Student: What surface does this minibinder cover on Variable small protein 11 from Borrelia hermsii?

The target is: CNNGGPELKSDEVAKSDGTVLDLAKVSKKIKEVSAFAASVKEVHTLIKSIGDLAKAIGKKIKTDETGTLESSTADQNEQLVAGAFQVVSTVKGELESLVQVDGISDDLKAKVNEAKNANDGLLSKFKSSAKDNESVKKDEEAKKVIDRTNASATELKKLDTAVDELLKAANEAVSAAIAELTAPAKS

The starting binder is: GVEELWERAEELLDRIKELLEEDDPANNEEIEELLNELYNLKAQFPTKKDRQEFKERVLKTLKKYFRMIALSDNDEVYIMLIYYMVAMQQ

In silico complex, binder last:
Amino acid sequence: CNNGGPELKSDEVAKSDGTVLDLAKVSKKIKEVSAFAASVKEVHTLIKSIGDLAKAIGKKIKTDETGTLESSTADQNEQLVAGAFQVVSTVKGELESLVQVDGISDDLKAKVNEAKNANDGLLSKFKSSAKDNESVKKDEEAKKVIDRTNASATELKKLDTAVDELLKAANEAVSAAIAELTAPAKS
Amino acid sequence: GVEELWERAEELLDRIKELLEEDDPANNEEIEELLNELYNLKAQFPTKKDRQEFKERVLKTLKKYFRMIALSDNDEVYIMLIYYMVAMQQ
Repeated sequence: CNNGGPELKSDEVAKSDGTVLDLAKVSKKIKEVSAFAASVKEVHTLIKSIGDLAKAIGKKIKTDETGTLESSTADQNEQLVAGAFQVVSTVKGELESLVQVDGISDDLKAKVNEAKNANDGLLSKFKSSAKDNESVKKDEEAKKVIDRTNASATELKKLDTAVDELLKAANEAVSAAIAELTAPAKS
Repeated sequence: GVEELWERAEELLDRIKELLEEDDPANNEEIEELLNELYNLKAQFPTKKDRQEFKERVLKTLKKYFRMIALSDNDEVYIMLIYYMVAMQQ
């Protein structure tokens, strides 16, 4: 099979411009940036999932077989908000790991740090909201922390933007690394 | 004709995608056979314009498949895709 096509006779391949690529080294480099982008995607997914948690503010699982939510006793959201806090806390650790990854560009490191700073801002919002015994219980106050459609959810919105930009940049880095393999580069 | 060549290219690309999605090293020999057939199909296109279009569309698709397997432990497939993408570009 491999003898009927292009010559796969060594650990190297020459591009049309004469550049010689070490296949194992190139594979390793692309795999590393792809793993970074996959971790960024995980972070992005976690932050976006807060919107699904926010849909449960003031809600409980309906006790019939419809698989839907119904209104609950108002102002009992403290455990839901704690769950969202735990998601954002998990993201903090993941962002700390991402900033330490060797071989990522200065631009990517800057975007990880921007996301880390926005994430810390949201964590601070959670902590200040919990300081009032009742604030995170209240439907409207929970929305100000975890509902990105609420006008006062400023910290979550900043984090949303930061993870969107980080994901975009990470995906562009993967695409650029792959594009370098083929000289005609039209993308 | 050219339309039949494109239909064959799509069949090959779809089969490669299916095998890559299984993420099973037992498929590596079949994947290599399909990649080799895809590479050889280029020469069957009748004009330089057709061959350039084939190259561009196939490379775009193979780059997507390469990204799709980013978390795979199947290093042989990584090397195969890099090799065939570089070879196809020539």

Tutor: Binder helices 3 and 4 cover a largely hydrophobic patch, formed by target helix residues L23, V26, I30, I178 and L181 and strand residue V13, with polar K31 and T182 alongside. All structures and outcomes here are computed predictions, untested by experiment.

Student: Taking that binder as the baseline, what does A87V in helix 4 do?

Tutor: It is expected to hurt. Alanine has no steady target contact, and with valine the binder cannot be placed reliably. The larger side chain may crowd its surroundings, but the contacts don't establish a cause. The baseline stays.

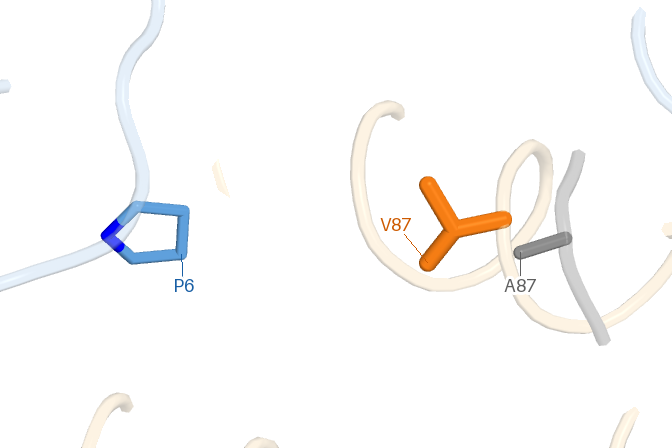
A87V near target P6, with the old side chain gray, the new one orange and target residues blue. Each close-up shows one of several predicted models, with close polar atoms joined by dashes; a bond that most other predictions lack is treated as absent in the text.

Student: What about F66L in helix 3?

Tutor: It is predicted to boost binding slightly and becomes the baseline. Phenylalanine rests against target I30 and I178, while leucine keeps only I178. Elsewhere, binder L59 gains contact with target T182, and binder R67 and Q89 lose some contacts. A smaller hydrophobic side chain apparently suffices.

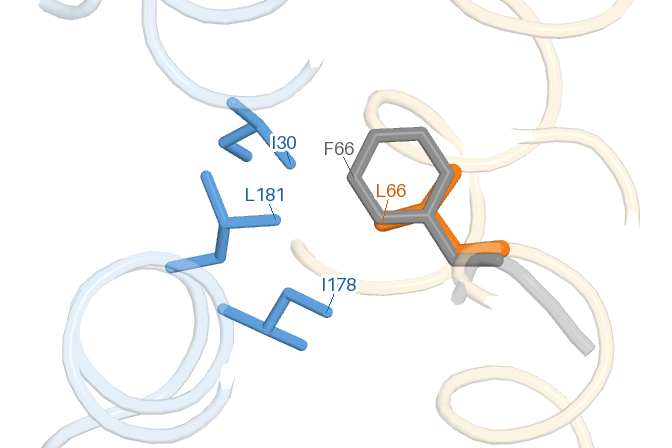
F66L beside target I30, I178 and L181.

Student: How does L59T/M85I, spanning helices 3 and 4, fare?

Tutor: This candidate is expected to help greatly, and both changes carry forward. Leucine 59 lies against target T182, which threonine only grazes. At binder position 85, methionine's contact with target T182 gives way to isoleucine's with L181. That hydrophobic pairing looks sensible, but the changes come together, so neither can claim the credit.

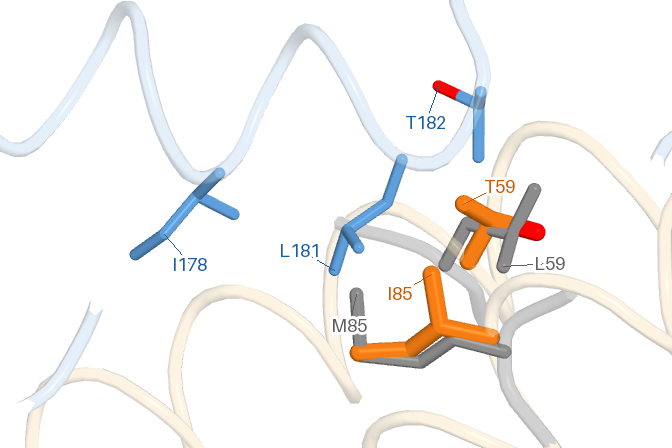
L59T/M85I with target I178, L181 and T182.

Student: And N36Y in helix 2?

Tutor: It is predicted to be tolerated, without displacing the baseline. Asparagine brushes target G4, G5 and P6, whereas tyrosine settles against N3 and G4. Laying a ring on the target's N-terminal stretch seems to bring no net benefit.

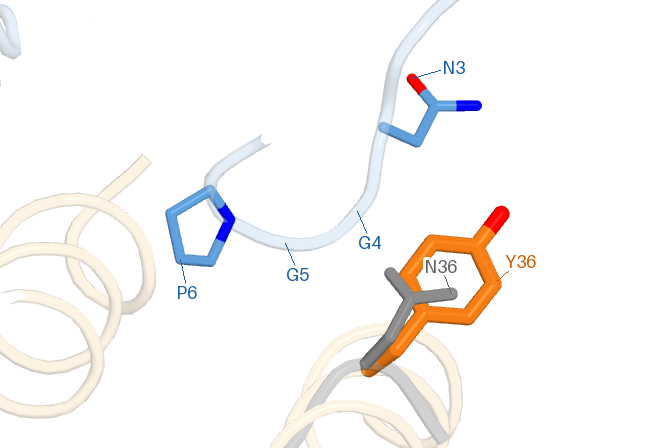
N36Y beside target N3, G4, G5 and P6.

Student: What happens with V86L in helix 4?

Tutor: That change is predicted to diminish binding, so valine stays. Valine nestles among target V13, K15 and L181. Leucine keeps V13 and reaches L21 but loses the other two. Both are hydrophobic, so shape is the likely issue: leucine branches farther from the backbone.

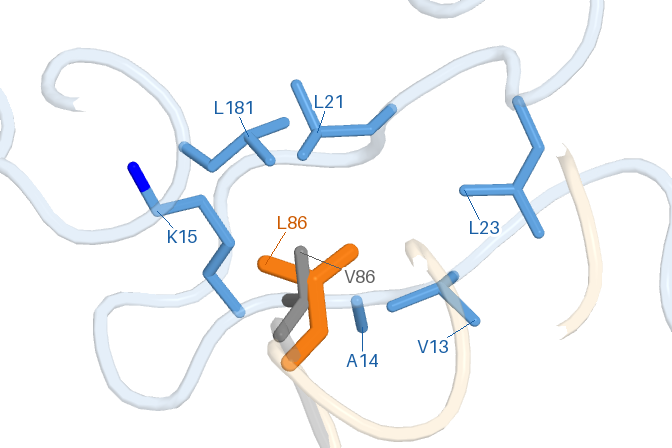
V86L among target V13, K15, L21 and L181.

Student: What of A70Q, in the loop between helices 3 and 4?

Tutor: It is predicted to be severely damaging and is dropped. Alanine lightly touches target K31 and S34, while the glutamine candidate has no dependable bound arrangement. Perhaps a long polar side chain lacks room here, though there are no new contacts to check that against.

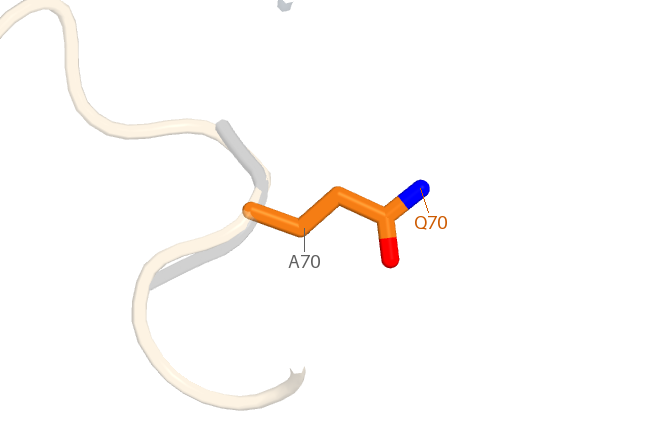
A70Q with the old binder laid onto the new pose, and no target residue close enough to draw.

Student: How about R67W/Q90E, in helix 3 and at the binder's end?

Tutor: The pair is expected neither to help nor to hurt, so the baseline holds. Arginine hydrogen-bonds to target S175, whereas tryptophan spreads over N171, V174, S175 and I178. Glutamine's hydrogen bond to the backbone of target A14 gives way to glutamate's contact with S16. Added packing may offset the lost bonds.

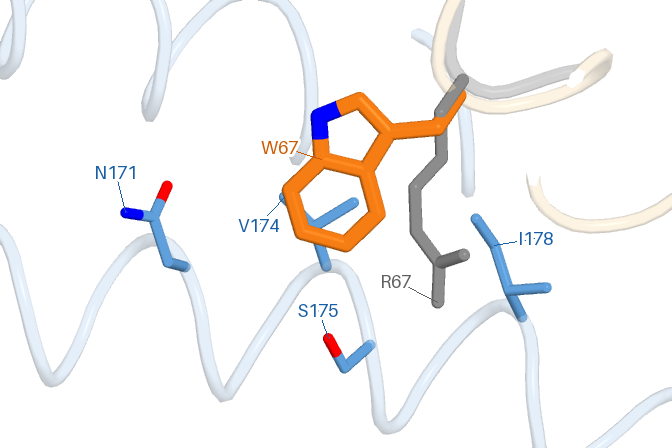
R67W against target N171, V174, S175 and I178.

Student: What does Q89H do at the end of helix 4?

Tutor: Predicted binding stays about level, and glutamine is retained. Both side chains lean on target T182. Histidine adds a hydrogen bond to that residue's backbone, but the binder's backbone bond to target S16 disappears, plausibly an even trade.

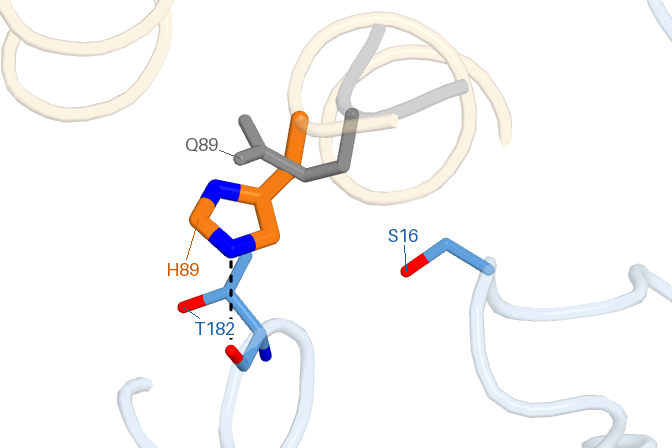
Q89H with target S16 and T182.

Student: And N40D in helix 2?

Tutor: It is predicted to be neutral and isn't kept. Asparagine touches target G4 and hydrogen-bonds to its backbone, while aspartate finds no lasting partner. That suggests the bond is worth little.

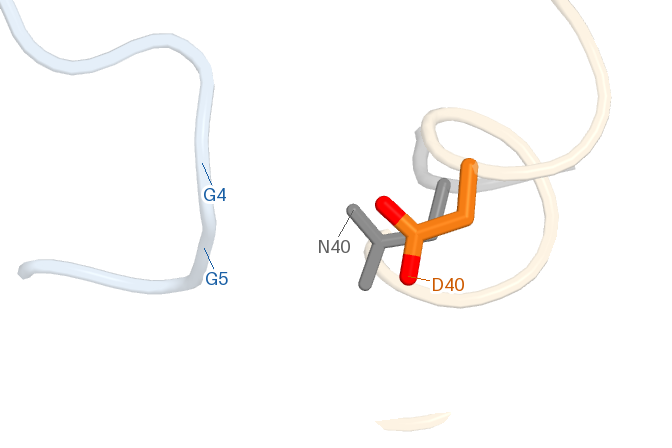
N40D near target G4 and G5.

Student: What comes of Y78I in helix 4?

Tutor: This change is predicted to be advantageous and joins the baseline. Tyrosine lies across target S27 and K31, which isoleucine only skims. Meanwhile, binder L71 gains contact with target S34, and some contacts with the target's N-terminal stretch vanish. Removing the bulky ring may let the neighbouring binder loop settle, but the contacts alone don't explain the gain.

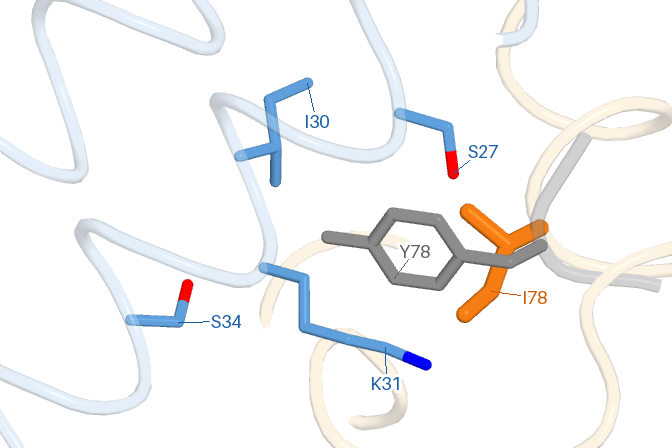
Y78I beside target S27, I30, K31 and S34.

Student: How does S72Y/I85M, in that loop and helix 4, compare?

Tutor: Little difference is expected, and the baseline stands. Serine 72 makes a backbone hydrogen bond to target K31, while tyrosine hardly reaches that residue. Methionine replaces isoleucine's firm contact with target L181 by faint ones with L181 and T182. Since methionine returns without evident cost here, be wary of crediting isoleucine alone for the earlier large gain.

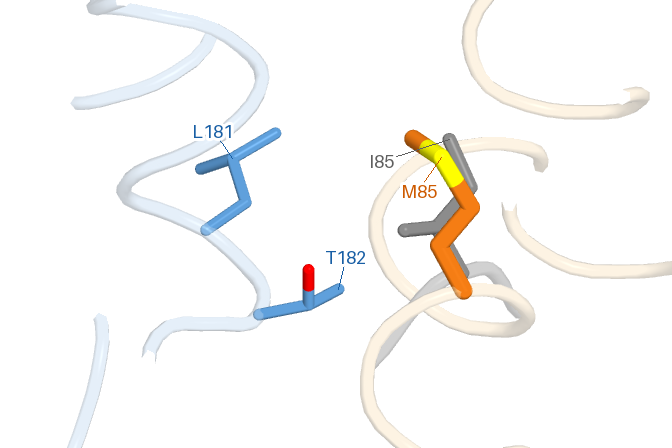
I85M next to target L181 and T182.

Student: What if position 78 changes again, with I78H?

Tutor: Histidine is predicted to be tolerated, but isoleucine remains. Where isoleucine makes only glancing contact, histidine hydrogen-bonds to target S27 and presses against S27, I30 and K31. Binder S72, however, loses its backbone bond to target K31. Both residues are smaller than tyrosine, so size may matter more here than how much they touch.

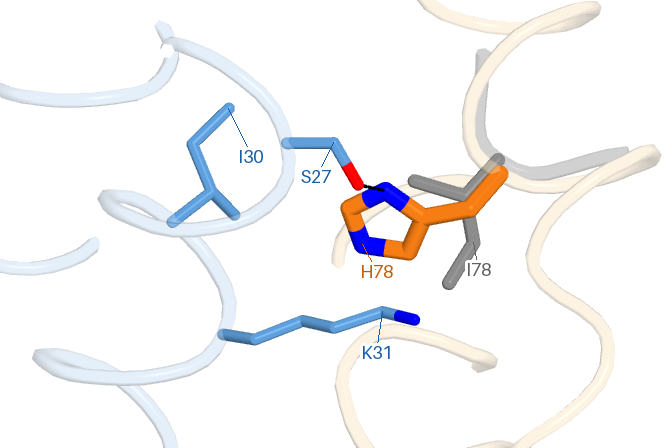
I78H with target S27, I30 and K31.

Student: What about R67Y/D75E, in helices 3 and 4?

Tutor: Binding is predicted to be much the same, so neither carries forward. Like arginine, tyrosine hydrogen-bonds to target N171 and covers V174 and I178, though it lacks the bond to S175. Glutamate preserves aspartate's salt bridge with target K31 and adds a hydrogen bond to S27. Each replacement seems to do roughly the old job.

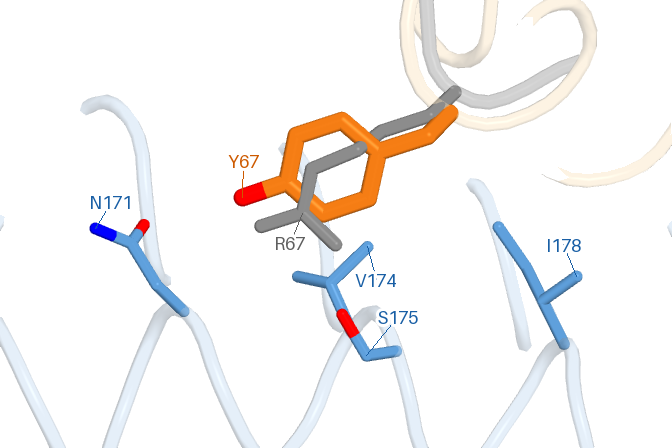
R67Y beside target N171, V174, S175 and I178.

Student: And V86I in helix 4?

Tutor: It is predicted to be tolerated, with no gain to shift the baseline. Isoleucine meets target V13, K15 and L181 just as valine does. Both branch at the beta carbon, unlike leucine, which supports the idea that this spot selects for shape.

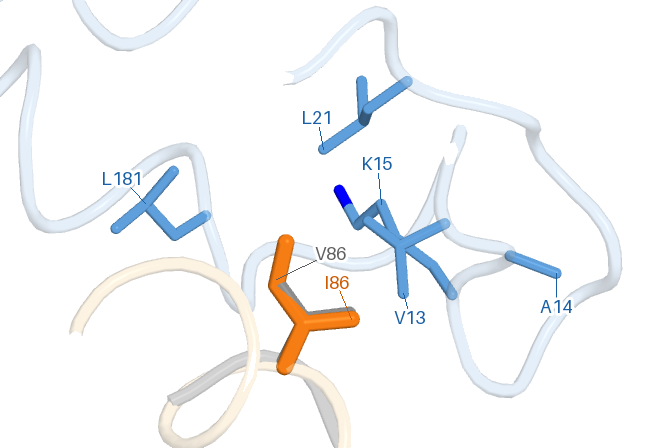
V86I among target V13, K15, L21 and L181.

Student: What does N36I do in helix 2?

Tutor: No real effect is expected, and asparagine stays. In this baseline it has no stable target contact, and isoleucine merely brushes target N2. As with tyrosine, the position appears peripheral.

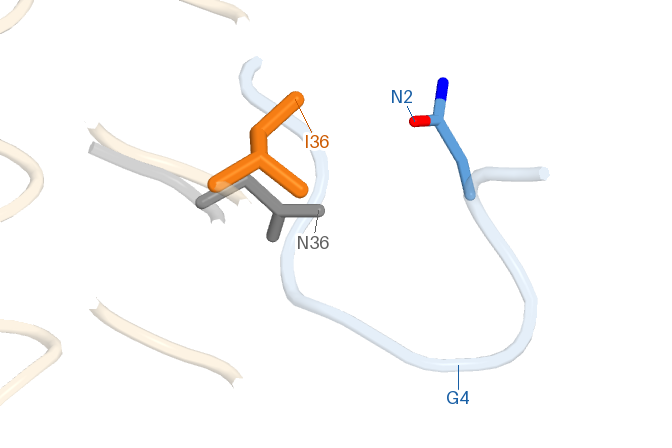
N36I near target N2 and G4.

Student: Which candidate is best overall?

Tutor: The one carrying L59T/F66L/Y78I/M85I. Together these changes are predicted to boost binding greatly over the start, and the interface is modelled with confidence.

Its sequence is: GVEELWERAEELLDRIKELLEEDDPANNEEIEELLNELYNLKAQFPTKKDRQEFKERVTKTLKKYLRMIALSDNDEVIIMLIYYIVAMQQ

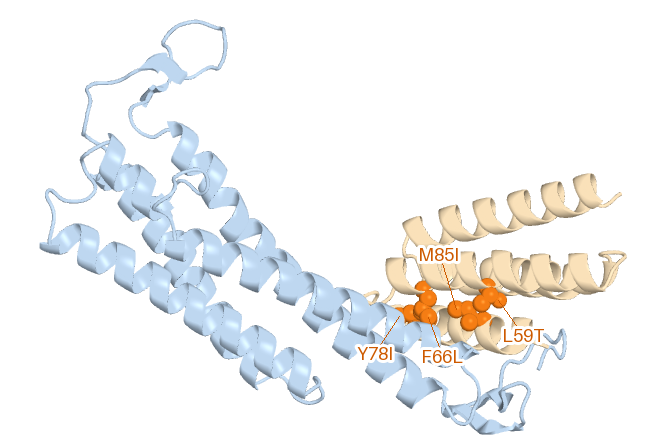
The final complex, with the target pale blue, the binder pale orange and the side chains of L59T/F66L/Y78I/M85I as orange spheres.

Student: So what does this target want from a binder?

Tutor: The predictions favor a hydrophobic centre built mostly from aliphatic side chains. Binder L66 meets target I178, binder I79 and I82 cover the area around target L23, and binder I85 and V86 share target L181. Position 86 appears to need beta branching, and position 78 does better with isoleucine or histidine than with tyrosine. Binder T59 and I85 are supported only as a pair.

Around that centre, binder K63 hydrogen-bonds to target T182, and an acidic residue at binder position 75 pairs with target K31. Position 67 seems to accept arginine or a large aromatic over target V174 and I178. The predictions argue against leucine at binder position 86, valine at 87 and especially glutamine at 70, so keep those last two small. They show little reward for adding contacts to the target's N-terminal stretch.